Antibody variants against a DUF2533 family protein

A tyrosine in a helix near the C terminus, with a methionine four residues away on either side, marked the site examined on this DUF2533 family protein from Bacillaceae. The binder was an antibody Fv. Every structure and every verdict on binding came from prediction, not measurement.

Target sequence: MSVHLQIADQIKKHRQAQKQFQQMDQKREAAIEKAVSEAKQGKPFTTTAINRITEEMNQLAKLYQLPTRKLVTVEMVKTYALRMQK

Starting design: VH: QVQLVESGGGVVRPGRSLRLSCAASGFTFSSSDMNWVRQAPGKGLEWVAYIKKGGSEKYYRDSVKGRFTISRDDSKNTLYLQMNSLRTEDTAVYYCARLVLFLFYVKLSPDEGDVWGLGTTVTVSS VL: DIVMTQSPLSLSVTPGEPASISCRSSQSLTRKDGQTFLDWYLQKPGHSPQLLIYLASNRFSGVPDRFSGSGSGTEYTLKISRVEAEDVGVYYCMQKLRDRITFGQGTKLEIK

Predicted structure:
């Protein structure tokens, strides 16, 4: 009776999760770029906000088998900032 | 799904100009650093130019500096290469490329990796 | 610019046999946290380049496990444990440590 309704509901939930994941990834990218910009200027920065988003993304990724993201360290931000310096 | 398509190549005489275009689809173009890479007939890969997301930083190989200009229009998901004062040694297939550093990923999906176009051919001959 | 030097420049291999390609950089590509900014590409005849190995040793999605990358500092190796006919093409190492990206000369792999 409800098998095709159950499948349709699962597809809808997965699509919603994909959209939410994409929105969080955009916010994570913006937070990374802010930290990189601060690193280039020699200003203090943290990765706390980046990693709060990363952990939320990874919780969602576990539930819906989406790609996971790496927790971002201060050294990763510095490495990326140095790539842009010549 | 992720795709880069070059256009604007052709046959021109030395000293003339061409403008290459690269249409991007299937990814967030405005968040990606982009490159042009060329390959002369029978030769290896040669980086030409780079543009950072947002367009604030641009770099060129020395042999094209002052003659070529890389640019982007994020509203059109399009990368450009304006090629002025073309020389015979600029003859090559020109590739548009998204070259990702991969530093912030645990595992890459197929859509998160490097992407190359099919190339557009530029022939500079008298 | 960082100079990338490949050897050999040409390689002829009997199917099923191993192959090894070396790449040397004029500067270390390894950061103090151990990250190494060296990728390997394959360009099959008539095609654009495709990523094989990123950050020295990570296989990209869909790349067979017969391909492996290793190395750090200034010396890197791509190995193919058993060469197959579809592996024919030109192999490039590339550094991403600087935004002025540079490639090795390429190594052409052919089947005997």
């Amino acid at each position: 009776m409800s098998v095709h309704l159950q499948i349709a509901d699962q597809i809808k939930k997965h699509r919603q999760a994909q959209k939410q994941f994409q929105q969080m990834d955009q916010k994570r990218e913006a937070a990374i770029e802010k930290a990189v910009s601060e690193a280039k200027q020699g200003k203090p920065f943290t990765t706390t906000a980046i990693n709060r988003i990363t952990e939320e993304m990874n919780q969602l990724a576990k539930l819906y088998q989406l790609p996971t993201r790496k927790l971002v360290t201060v050294e990763m931000v510095k490495t990326y900032a140095l790539r842009m310096q010549k | 799904q992720v795709q880069l398509v070059e256009s604007g190549g052709g046959v021109v005489r030395p000293g003339r100009s061409l403008r290459l275009s690269c249409a991007a689809s299937g990814f967030t173009f405005s968040s990606s650093d982009m490159n042009w890479v060329r390959q002369a007939p029978g030769k290896g890969l040669e980086w030409v130019a780079y543009i950072k997301k947002g367009g604030s930083e641009k770099y060129y190989r020395d042999s094209v500096k002052g003659r070529f200009t890389i640019s982007r229009d994020d509203s059109k998901n399009t990368l450009y290469l304006q090629m002025n004062s073309l020389r015979t040694e600029d003859t090559a297939v020109y590739y548009c490329a998204r070259l990702v550093l991969f530093l912030f990923y645990v595992k890459l999906s197929p859509d998160e990796g490097d992407v190359w176009g099919l190339g557009t051919t530029v022939t500079v001959s008298s | 610019d960082i100079v990338m030097t490949q050897s050999p420049l040409s390689l002829s291999v009997t199917p099923g046999e191993p192959a090894s390609i070396s790449c040397r950089s004029s500067q270390s590509l390894t950061r103090k946290d151990g990250q190494t900014f060296l990728d390997w590409y394959l360009q099959k005849p008539g095609h654009s380049p495709q990523l094989l190995i990123y950050l020295a040793s990570n296989r990209f999605s869909g790349v067979p496990d017969r391909f492996s990358g290793s190395g750090s500092g200034t010396e890197y190796t791509l190995k193919i444990s058993r060469v197959e006919a579809e592996d024919v093409g030109v192999y490039y190492c590339m550094q991403k440590l600087r935004d002025r990206i540079t490639f090795g000369q390429g190594t052409k792999l052919e089947i005997k």

Numbering ran sequentially along each chain. Binder residues carry the label VH or VL, and unlabeled residues belong to the target. Each design was built on the best so far, called the working design, and compared with it.

The first mutation was VH D33→L in CDR-H1. The starting design could not be placed reliably on the target, so the aspartate's partners were unknown. Modeling suggested that the binder lost affinity. The variant could not be placed either, leaving the loss unexplained, and the aspartate stayed.

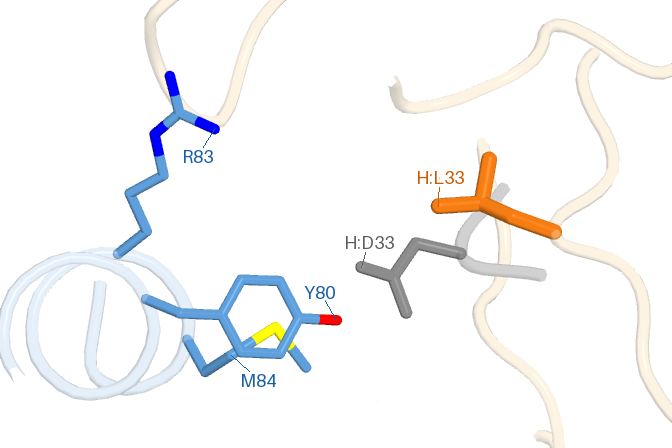
VH D33→L, with the old side chain in gray, the new one in orange and target Y80, R83 and M84 in blue. These views use one predicted model apiece and draw its polar contacts as dashes; some don't hold up in repeat predictions, and the text doesn't count them.

The next design combined VH K53→D in CDR-H2 and VH S109→Q in CDR-H3 with VL K96→V and VL I101→L in CDR-L3, all at positions with unknown contacts. It was predicted to be a worse binder than the working design and was dropped. No dependable complex emerged, and no single mutation could be blamed.

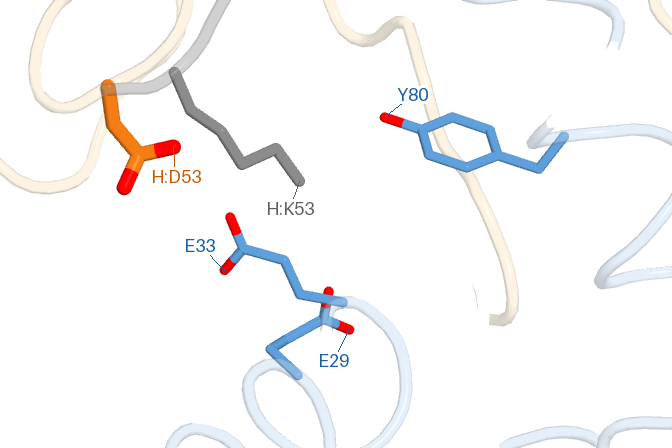
VH K53→D with target E29, E33 and Y80.

VH V106→E and VH K107→S changed neighboring CDR-H3 residues, whose partners were likewise unknown. Set against the working design, the variant was a stronger binder in the prediction, and both mutations were kept. The complex was now well defined. Both new residues formed backbone hydrogen bonds with the backbone of T68, VH E106 lay against T68 and R69, and VH S107 made further hydrogen bonds to T68. A more negative CDR-H3 plausibly suited this target loop, which carried the basic R69 and K70.

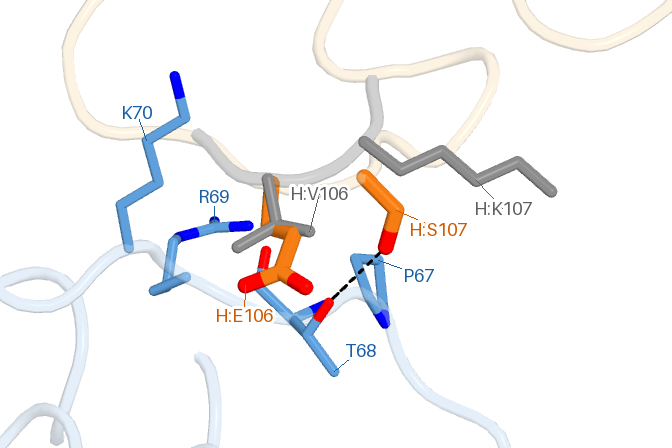
VH V106→E and VH K107→S with target P67, T68, R69 and K70.

VH L108→P replaced the next CDR-H3 residue, which only grazed P67. The calculation flagged a possible large gain in affinity, and the proline was carried forward. It too only grazed P67, but elsewhere VH K53 came to rest against E33 and VL R31 gained a hydrogen bond to T79. Because proline restricts the backbone, it may have held the loop in a shape that seated the whole Fv better.

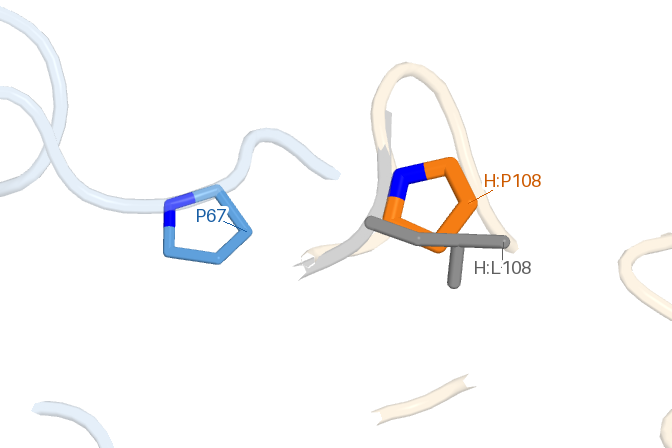
VH L108→P beside target P67.

Another design joined VH K52→F, VH L103→D, VH F104→R and VL K32→E. In CDR-H2, VH K52 had formed a salt bridge with E33, hydrogen-bonded to Y80 and touched M84. In CDR-H3, VH L103 had rested on M76, while VH F104 had nestled among I32, V72, M76 and Y80, its backbone bonded to R28 and K70. VL K32 in CDR-L1 had brushed E75. The prediction was that these mutations would severely compromise binding, so none was kept. The binder no longer had a clear placement. Putting charges against a hydrophobic patch was a likely cause, though removing the salt bridge could also have mattered.

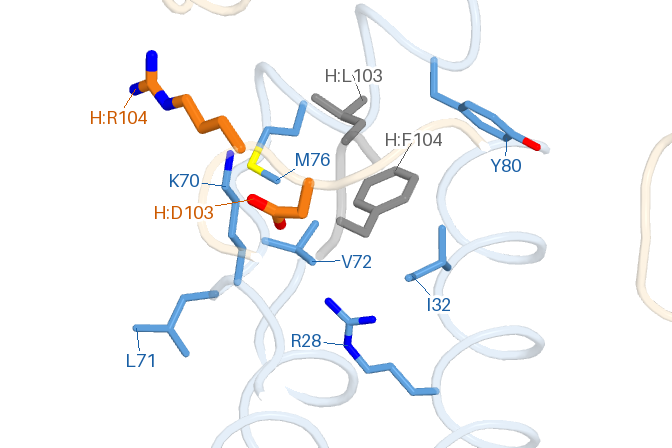
VH F104→R and VH L103→D, laid onto the earlier design's pose, with target I32, V72, M76 and Y80.

VH Y105→F and VL R31→K were made together. The CDR-H3 tyrosine had leaned on R69, and the CDR-L1 arginine had touched and hydrogen-bonded to T79. The model estimated that the pair greatly diminished binding, and both were discarded. No reliable structure remained to show why. The tyrosine hydroxyl, the arginine's longer reach or both may have been needed, despite the close resemblance of their replacements.

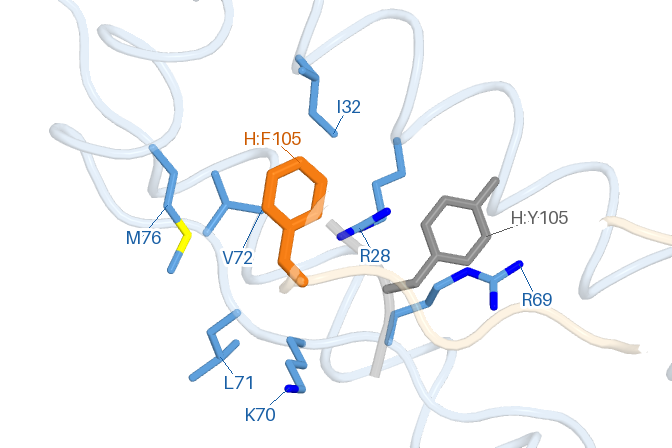
VH Y105→F with target residues including R28, I32, R69 and K70.

VL D99→V removed a CDR-L3 aspartate that lay against R83, sharing a salt bridge and a backbone hydrogen bond with it. Modeling suggested that the binder gained affinity, and valine entered the working design. It preserved the backbone bond and touched both R83 and M84, while VL K32 settled against E75 and VL R100 against the similarly charged K86. The added packing apparently outweighed the salt bridge, an interaction that often contributes little when exposed to water.

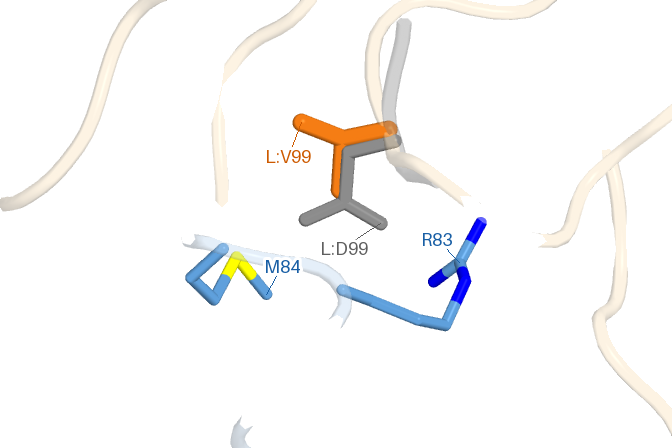
VL D99→V with target R83 and M84.

VH L103→M came with VL K32→D, VL K96→S and VL R100→E. The leucine had touched M76, VL K32 had formed a salt bridge with E75, the VL K96 backbone had bonded to R83, and VL R100 had sat against K86. This variant was predicted to be a better binder and became the working design. The methionine reached across M76, T79 and Y80, and the serine kept the backbone bond. VL D32 only skimmed E75, as VL E100 did R83. Elsewhere VL Q35 gained a hydrogen bond to K70, VH E57 left M84, and VH K65 came near K86. Broader packing and relief of the repulsion between VL R100 and K86 were plausible benefits, but neither was tested alone.

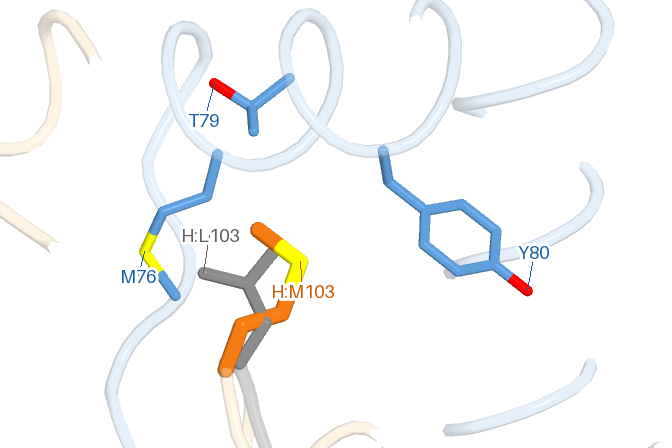
VH L103→M with target M76, T79 and Y80.

VH F104→Y added a hydroxyl to the ring lodged among I32, V72, M76 and Y80. Set against the working design, the variant was computed to bind more weakly, so phenylalanine stayed. Tyrosine kept the same contacts, but hydrogen bonds from VH K52 to Y80 and from VH S107 to T68 were lost, as was the packing of VH K53 against E33. Accommodating a polar group in this hydrophobic patch may have nudged the surrounding loops.

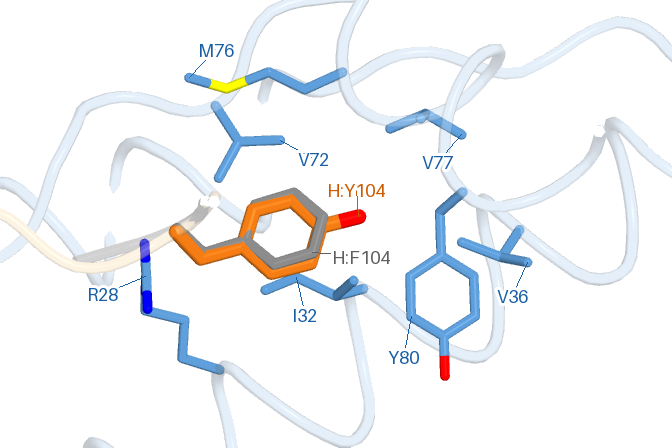
VH F104→Y among target I32, V36, V72, M76, V77 and Y80.

VL R98→Q neutralized a CDR-L3 arginine in faint contact with R83 and Q85. The calculation flagged it as probably neutral for affinity, and it was not adopted. Glutamine still brushed R83, suggesting a peripheral position. VL R31 lost its hydrogen bond to T79 without evident cost.

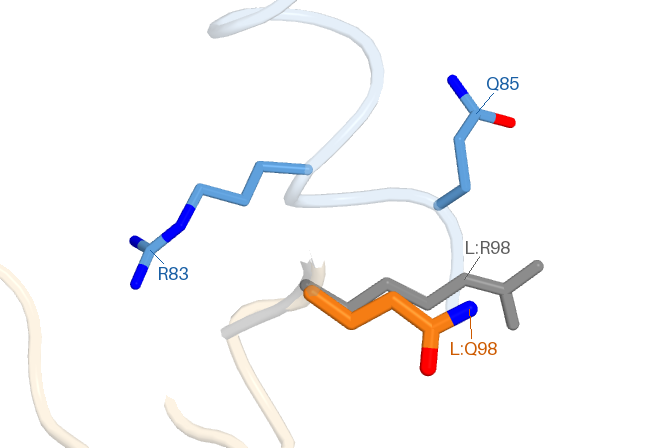
VL R98→Q with target R83 and Q85.

VL S96→T added a methyl group to a residue whose backbone bonded to R83. According to the model, binding would probably be untouched, and serine remained. Threonine made the same bond, which presumably depended little on the choice between these small side chains.

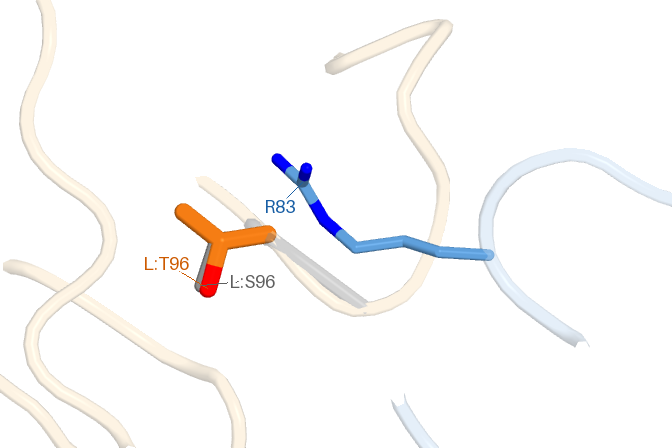
VL S96→T beside target R83.

VH D33→Y was paired with VH F104→E. The aspartate had grazed Y80, and the phenylalanine had filled the hydrophobic patch. The model estimated that binding fell sharply, and the pair was rejected. The binder shifted, leaving VH E104 against only M76 and VH Y33 just reaching E29. VH Y105 took over contacts with R28 and I32, while VH K52 let go of Y80 and M84. As with arginine earlier, a charge was probably a poor substitute for the ring, although neither was tried alone.

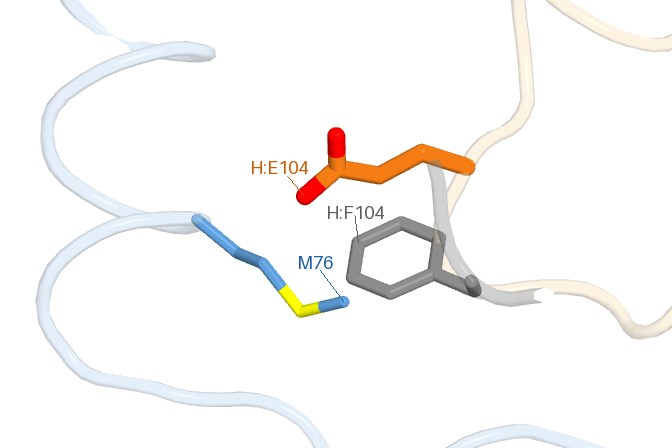
VH F104→E with target M76, the old binder laid onto the new pose.

VL D32→S replaced an aspartate at the fringe of E75. Modeling suggested that the binder retained about the same affinity, and the working design stood. Serine gained a hydrogen bond to E75, and VH K65 moved away from K86. These seemingly helpful changes did not explain the flat result, though the new bond may merely have replaced one to water.

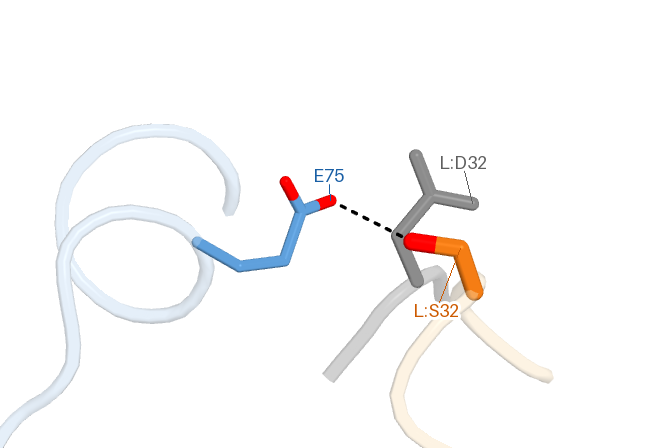
VL D32→S beside target E75.

VH S107→W was combined with VL D33→F, VL L55→D and VL S96→Y. The backbones of the VH and VL serines had bonded to T68 and R83, respectively. VL D33 in CDR-L1 had touched M76, and VL L55 in CDR-L2 had grazed K70. The variant was predicted to be a far worse binder and was set aside. VL F33 spread over E75, M76 and T79, and VL Y96 kept its bond, but VL D55 made no lasting contact. The tryptophan lost the bonds to T68, and VH S109 left P67. Its bulk may have pried CDR-H3 from the target loop, though the other mutations could have contributed.

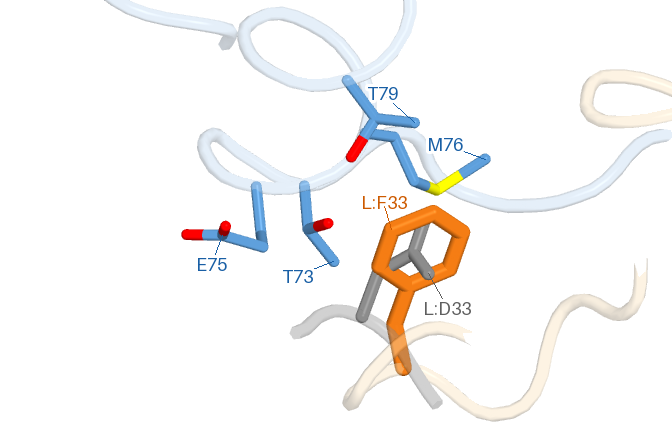
VL D33→F with target T73, E75, M76 and T79.

VH K52→A and VH Y105→K were made alongside VL D32→L and VL D33→N. The lysine had engaged E33, Y80 and M84, the tyrosine had leaned on R69, and the aspartates had brushed E75 and touched M76, respectively. Against the working design, this variant was a much weaker binder in the prediction and was not kept. VH A52 and VL L32 found no stable partner, and VL N33 lay against E75. VH K105 put a positive charge beside R69, and VH E106 lost its hold on T68 and R69. That repulsion and the missing salt bridge were both likely contributors.

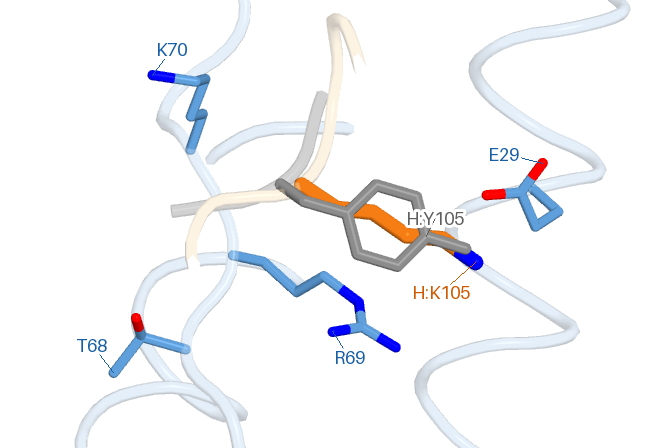
VH Y105→K with target E29, T68, R69 and K70.

The best design therefore carried L103→M, V106→E, K107→S and L108→P in VH, and K32→D, K96→S, D99→V and R100→E in VL. It was predicted to bind far better than the start, through a confidently modeled interface.

Final design: VH: QVQLVESGGGVVRPGRSLRLSCAASGFTFSSSDMNWVRQAPGKGLEWVAYIKKGGSEKYYRDSVKGRFTISRDDSKNTLYLQMNSLRTEDTAVYYCARLVLFMFYESPSPDEGDVWGLGTTVTVSS VL: DIVMTQSPLSLSVTPGEPASISCRSSQSLTRDDGQTFLDWYLQKPGHSPQLLIYLASNRFSGVPDRFSGSGSGTEYTLKISRVEAEDVGVYYCMQSLRVEITFGQGTKLEIK

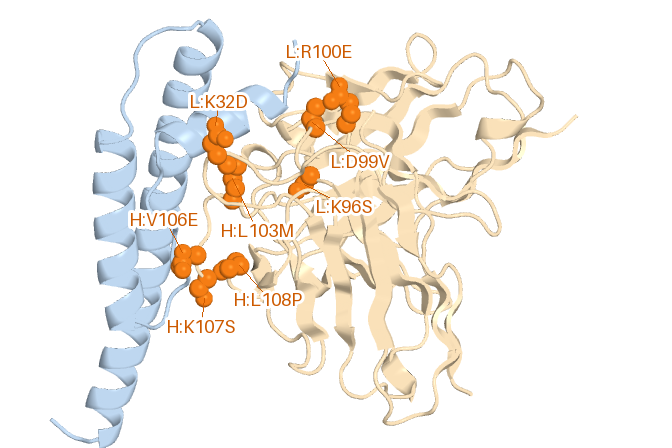
The final complex, with the target in pale blue, the binder in pale orange and side chains that differ from the start as orange spheres.

Overall, the predictions favored a hydrophobic center, with phenylalanine at VH 104 against I32, V72, M76 and Y80 and a nonpolar neighbor such as methionine at VH 103. Along the target loop from P67 to K70, they favored VH Y105, an acidic VH E106, a small VH S107 and especially proline at VH 108. Around this center, the preferred designs kept VH K52 and VH K53 facing the acidic patch of E29 and E33, VL R31 on T79, and valine at VL 99 beside R83. VL 32, 96 and 98 tolerated modest polar substitutions. The predictions disfavored a hydroxyl on the VH 104 ring and, on the less certain evidence of combined mutations, charges at VH 103 or 104, a positive charge at VH 105, bulk at VH 107 and loss of the lysine at VH 52.